Target, methionine--tRNA ligase: MISIDEFGKVELRVATITAAEAHPNADRLVVLSVDLGDEQRQLVAGIRAHYTMEELVGRQIVVVANLQPAKLRGVESQGMLLAATDASSGGVIVLSPEKQVAPGSKVS

Starting nanobody, numbered sequentially along its chain: QLQLVESGGGLVQAGGSMRLSCAASGSIINYYFGWHRQAPGKQRELVAAISGGSTYYDDSVKGRFTISRDNTKNTVYLQMNSLKVEDTAVYYCARQGGVREDEDYWGQGTQVTVSS

Predicted complex (target, then binder):
Amino acid sequence: MISIDEFGKVELRVATITAAEAHPNADRLVVLSVDLGDEQRQLVAGIRAHYTMEELVGRQIVVVANLQPAKLRGVESQGMLLAATDASSGGVIVLSPEKQVAPGSKVS
Amino acid sequence: QLQLVESGGGLVQAGGSMRLSCAASGSIINYYFGWHRQAPGKQRELVAAISGGSTYYDDSVKGRFTISRDNTKNTVYLQMNSLKVEDTAVYYCARQGGVREDEDYWGQGTQVTVSS
Repeated sequence: MISIDEFGKVELRVATITAAEAHPNADRLVVLSVDLGDEQRQLVAGIRAHYTMEELVGRQIVVVANLQPAKLRGVESQGMLLAATDASSGGVIVLSPEKQVAPGSKVS
Repeated sequence: QLQLVESGGGLVQAGGSMRLSCAASGSIINYYFGWHRQAPGKQRELVAAISGGSTYYDDSVKGRFTISRDNTKNTVYLQMNSLKVEDTAVYYCARQGGVREDEDYWGQGTQVTVSS
């Protein structure tokens, strides 16, 4: 169990994907450029098997914005998108706001 | 560097029961796990899966097989009842890679042989 204060340490924001490219060094990873309103970021995500690059561009996603940056197979990721894994299919579905919101909007 | 090790396979008569175990070298909480099987000359197929509080079963095993897990032991189980000769296969445990990971993780497999 975690407290509401512990959960409050996680910064969740909506980002809009502006570009998506296959990762140069790993078949399952995608390199995303995302718009957080007042800044642009790069994310790396293990969703290549579940999305075409074309269907990702323009999509809004929920991002952990205060995650420590990391390199995944040599490419820097500056946060992490959130996704659900469907038990019945193994499909990975990114989380998105139901309606479009301003890029960078807070999620709570 | 997650490692998955299957155990519990062997020879069993039709109608019998067997429990497979998949020991993980790391946490299994919040991950998608599947049991797959591959019979000689056939493609590997998903048999059962568990993710969070939800489970999935292929129609060919529904009612006979049960997937479960013990988070304190980092172990996923497949209880197989009313075994049929058609269940003969190598059974593999797999954990689907997370969003920050570039691969799925597979065990080496355990042979299950069901004799008539």

All structures and outcomes described here are computed predictions about the interface, not measurements.

## Positions 51 and 100

What happens when the binder has valine in place of Ser51, in CDR2, and methionine in place of Arg100, in CDR3?

Result: Predicted binding is improved, and this variant becomes the working design. Val51 gives up serine's hydrogen bond to the backbone of target Thr85 and rests against both Thr85 and Ala87. Met100 loses arginine's hydrogen bond to the backbone of target Gly79 but stays against Leu72 and Met80. Nonpolar side chains plausibly suit these largely nonpolar surfaces, although neither substitution can be credited alone.

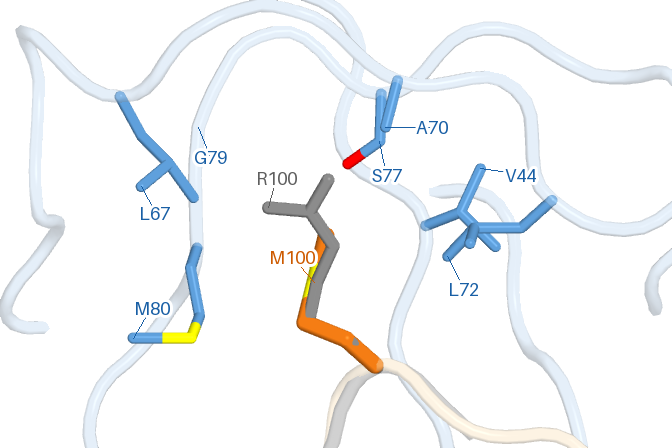
Methionine in place of Arg100 near target Leu72, Gly79 and Met80, with the old side chain gray, the new one orange and target residues blue. Throughout, dashed lines are the polar contacts of just the one model drawn; only those that persist from model to model count as bonds in the text.

## Positions 99 and 104

How does CDR3 fare with alanine in place of Val99 and tyrosine in place of Asp104?

Result: The variant is predicted to bind far worse than the working design. Ala99 keeps the backbone hydrogen bond to target Gly46 but no longer reaches Met80. Tyr104 only grazes target Arg28, with which aspartate forms a salt bridge. Either loss could be responsible, and a new salt bridge between binder Glu103 and target Arg73 does not compensate.

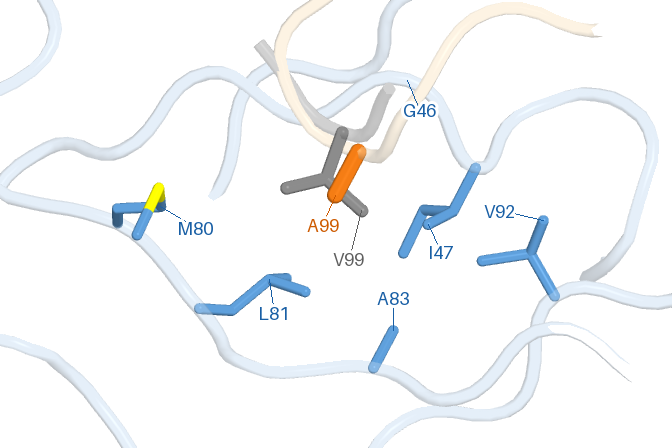
Alanine in place of Val99, near target Gly46, Met80 and Leu81.

## Positions 102 and 104

What is the effect of tryptophan in place of Asp102 and glutamate in place of Asp104, both in CDR3?

Result: The predicted effect is strongly negative. Trp102 lies against target Arg28, Leu29, Leu72 and Arg73, but cannot make aspartate's salt bridge to Arg73, which pairs with binder Glu103 instead. Glu104 preserves the salt bridge to target Arg28. Trading a small acid for a bulky ring beside two arginines may be the cost, though the longer acid at 104 could also contribute.

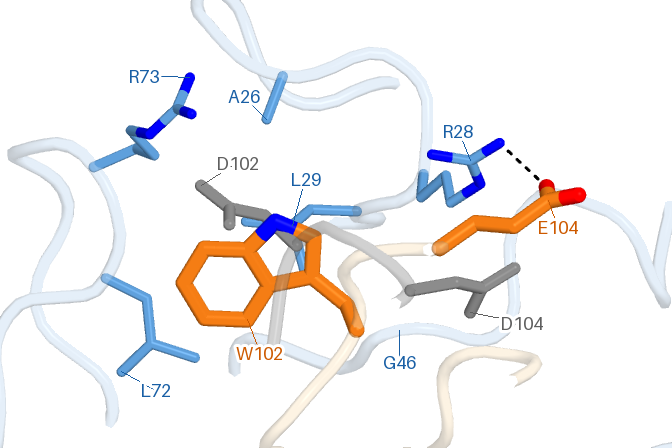
Tryptophan in place of Asp102 and glutamate in place of Asp104, near target Arg28, Leu29, Leu72 and Arg73.

## Position 51

Does threonine in place of Val51 in CDR2 make a difference?

Result: Predicted binding is essentially unchanged, and the working design keeps valine. Thr51 retains the contact with target Ala87 and loses the one with Thr85, while binder Val99 picks up target Leu81. Threonine has nearly the same size and branched shape as valine, which may be why its hydroxyl is tolerated.

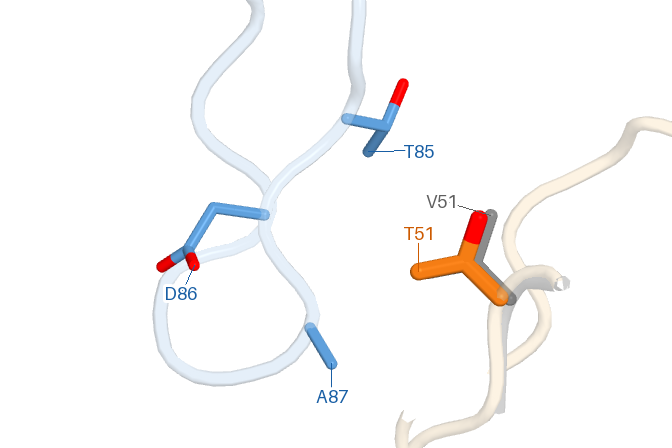
Threonine in place of Val51, beside target Thr85, Asp86 and Ala87.

## Position 96

What follows from serine in place of Gln96 in CDR3?

Result: This variant is a poorer predicted binder. Glutamine touches target Gly90 and hydrogen-bonds to its backbone, whereas serine makes no lasting contact with the target. Serine can form hydrogen bonds too, but is probably too short to span this gap.

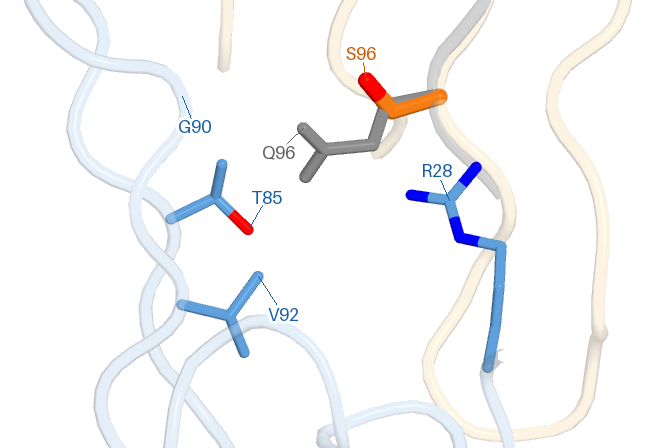
Serine in place of Gln96, with target Thr85, Gly90 and Val92.

## Position 54

How does the binder respond to tyrosine in place of Ser54 in CDR2?

Result: Predicted binding is reduced. Serine and tyrosine each only brush target Ala87, so the large ring adds no substantial contact. Elsewhere, binder Val99 shifts from target Met80 to Ala45 and Leu81. These contacts do not clearly explain the decline.

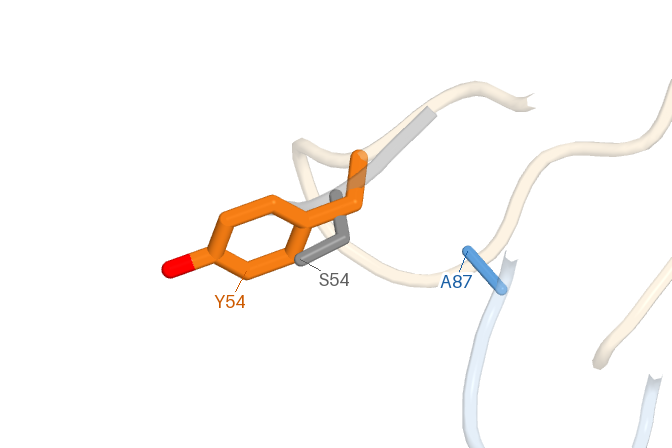
Tyrosine in place of Ser54, near target Ala87.

## Position 100

What does isoleucine in place of Met100 do in CDR3?

Result: By the model, the variant is less likely to bind. Both side chains meet target Leu72 and Met80, so the contacts offer no obvious cause. One possibility is that flexible, unbranched methionine settles onto this patch more easily than isoleucine, which branches next to the backbone.

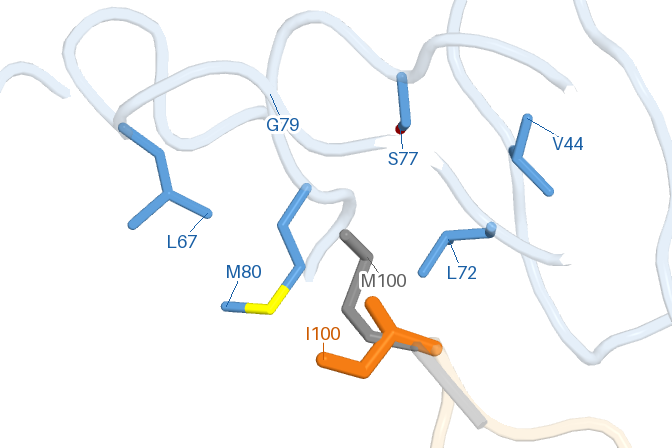
Isoleucine in place of Met100, near target Leu72, Gly79 and Met80.

## Position 51

How does leucine in place of Val51 compare with the working design?

Result: It is predicted to bind worse. Leucine still touches target Thr85 and Ala87, but binder Tyr32 loses its hydrogen bond to the Ala87 backbone, and binder Tyr56 loses contact with that same residue. Since threonine is tolerated here, a reasonable inference is that the longer leucine crowds its neighbours.

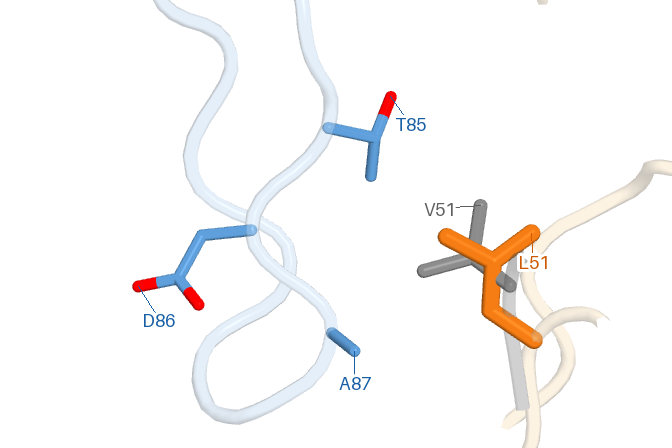
Leucine in place of Val51, beside target Thr85, Asp86 and Ala87.

## Position 99

What comes of leucine in place of Val99 in CDR3?

Result: The predicted effect is about neutral, so valine stays. The backbone hydrogen bond to target Gly46 persists, while the side chain exchanges target Met80 for Leu81 and Ala83. One nonpolar contact seems able to stand in for another here, and the hydrogen bond requires no particular side chain.

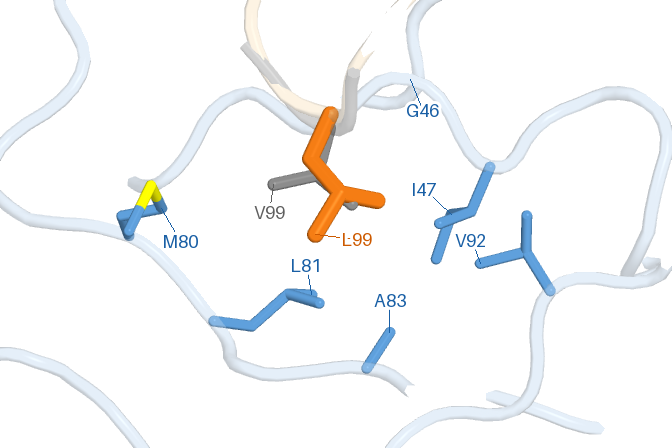
Leucine in place of Val99, with target Gly46, Met80, Leu81 and Ala83.

## Positions 32 and 102

What if the binder carries methionine in place of Tyr32, in CDR1, and serine in place of Asp102, in CDR3?

Result: The pair makes a poorer predicted binder. Met32 still covers target Thr85, Ala87 and Gly90, but lacks tyrosine's hydrogen bond to the Ala87 backbone. Ser102 remains against target Leu29 and Arg73 without the salt bridge. Binder Tyr56 also loses target Ala87, and binder Gln96 sits less closely on target Gly90. Each substitution removes a polar interaction, so either may account for the outcome.

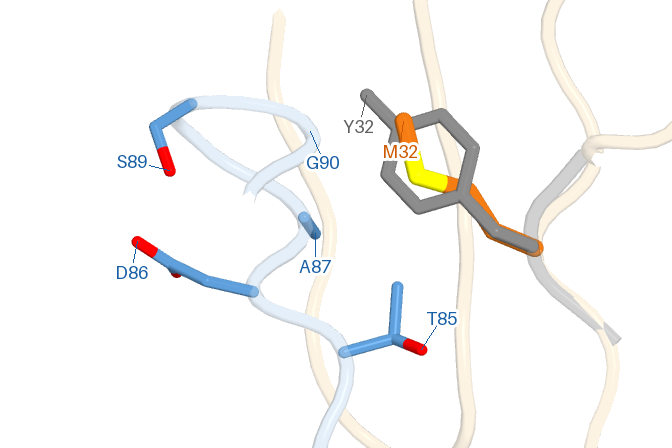
Methionine in place of Tyr32, near target Thr85, Ala87 and Gly90.

## Position 56

How does the design fare with isoleucine in place of Tyr56 in CDR2?

Result: Predicted binding is greatly reduced. Tyrosine spans Ala87 and Ser88 in a target loop, while isoleucine reaches only Ser88. Binder Gln96 also loses its close fit against target Gly90. The broad ring probably covers this loop in a way that a shorter, branched side chain cannot.

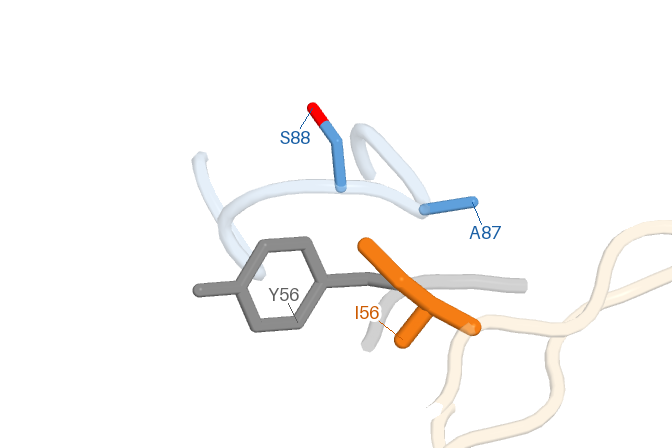
Isoleucine in place of Tyr56, beside target Ala87 and Ser88.

## Position 32

What is the effect of arginine in place of Tyr32 in CDR1?

Result: The variant is predicted to bind far better and becomes the working design, with Val51 and Met100 retained. Arginine keeps the contacts with target Thr85, Ala87 and Gly90 and the hydrogen bond to the Ala87 backbone, and adds a hydrogen bond to the backbone of Asp86. Its long stem can lie along a surface while its tip donates hydrogen bonds to backbone carbonyls, which likely explains the gain. Although target Asp86 is acidic, the modelled interaction is with its backbone and is not a salt bridge.

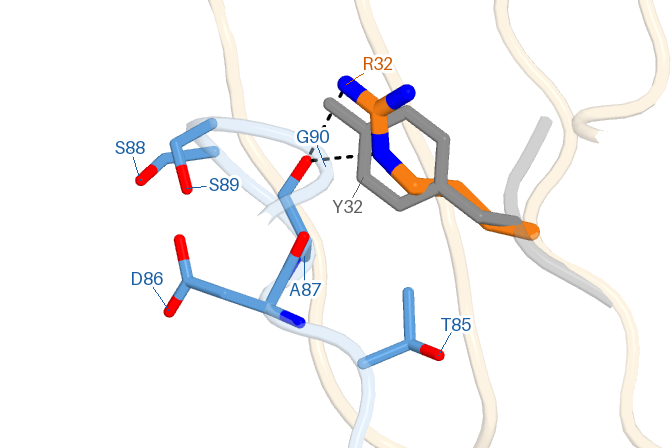
Arginine in place of Tyr32, with target Thr85, Asp86, Ala87 and Gly90.

## Positions 32 and 56

What happens with tyrosine in place of Arg32 and phenylalanine in place of Tyr56 on the binder?

Result: Predicted binding is sharply reduced against the working design. Tyr32 lacks the hydrogen bond to the backbone of target Asp86, while Phe56 keeps both target Ala87 and Ser88. The previous variant shows that the difference at 32 is large by itself, so it could explain this drop. Whether the hydroxyl at 56 matters remains open.

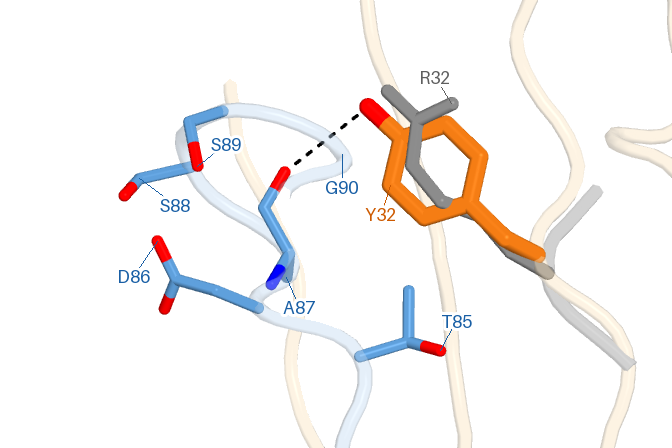
Tyrosine in place of Arg32, with target Thr85, Asp86, Ala87 and Gly90.

## Position 96

What does leucine in place of Gln96 do in CDR3?

Result: The model makes this variant much less likely to bind. Leucine touches target Gly90, but its side chain cannot hydrogen-bond to the backbone there. Binder Arg32 also loses its hydrogen bond to target Asp86. Together with the serine variant, this suggests that position 96 needs both reach and a polar tip.

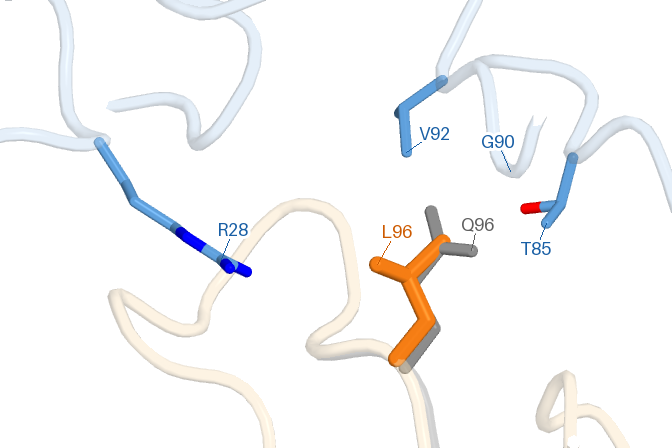
Leucine in place of Gln96, near target Thr85, Gly90 and Val92.

## Positions 51 and 96

How does the binder fare with tyrosine in place of Val51 and serine in place of Gln96?

Result: It is a far poorer predicted binder. Tyr51 meets target Thr85 and Ala87 as valine does, while Ser96 loses the hold on target Gly90, hydrogen bond included. Serine alone is unfavourable in the earlier working design and probably contributes here. The bulk of tyrosine may add to the cost, but its share cannot be separated.

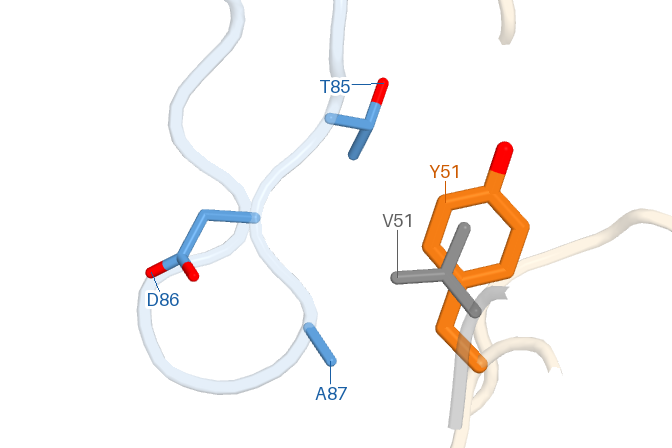
Tyrosine in place of Val51, beside target Thr85, Asp86 and Ala87.

## Position 56

What follows from arginine in place of Tyr56 in CDR2?

Result: The predicted effect is negative, and tyrosine stays. Arginine keeps the contact with target Ser88 but loses Ala87, as isoleucine does. Of the side chains tried here, only the aromatic ones reach both, which suggests that a flat ring suits this loop.

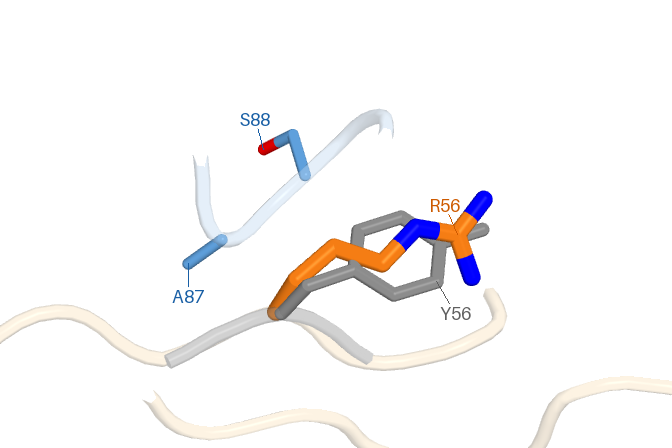
Arginine in place of Tyr56, beside target Ala87 and Ser88.

## The best design

The best of the series has arginine in place of Tyr32, valine in place of Ser51 and methionine in place of Arg100. It is predicted to bind far better than the starting nanobody, and its interface is modelled with confidence.

Final sequence: QLQLVESGGGLVQAGGSMRLSCAASGSIINYRFGWHRQAPGKQRELVAAIVGGSTYYDDSVKGRFTISRDNTKNTVYLQMNSLKVEDTAVYYCARQGGVMEDEDYWGQGTQVTVSS

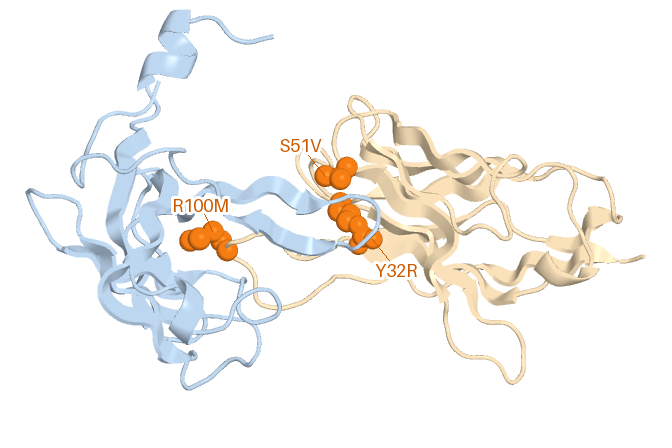
The whole final complex, with the target pale blue, the binder pale orange and the side chains that differ from the start as orange spheres.

## What does this target want from a binder?

Along the target stretch from Thr85 to Gly90, the predictions favor hydrogen bonds to the backbone from long polar side chains: arginine at binder position 32, the clearest single gain, and glutamine at 96. Beside them, they favor a small branched residue at 51, valine or threonine, and tyrosine at 56.

On the nonpolar surface around target Leu72, Met80 and Leu81, they favor methionine at binder position 100 and valine or leucine at 99, whose backbone bonds to target Gly46. Binder Asp102 and Asp104 pair with target Arg73 and Arg28 and appear worth keeping, though neither is substituted on its own.

The predictions weigh against a short or nonpolar side chain at binder position 96, isoleucine or arginine at 56, added bulk at 51, tyrosine at 54 and isoleucine at 100.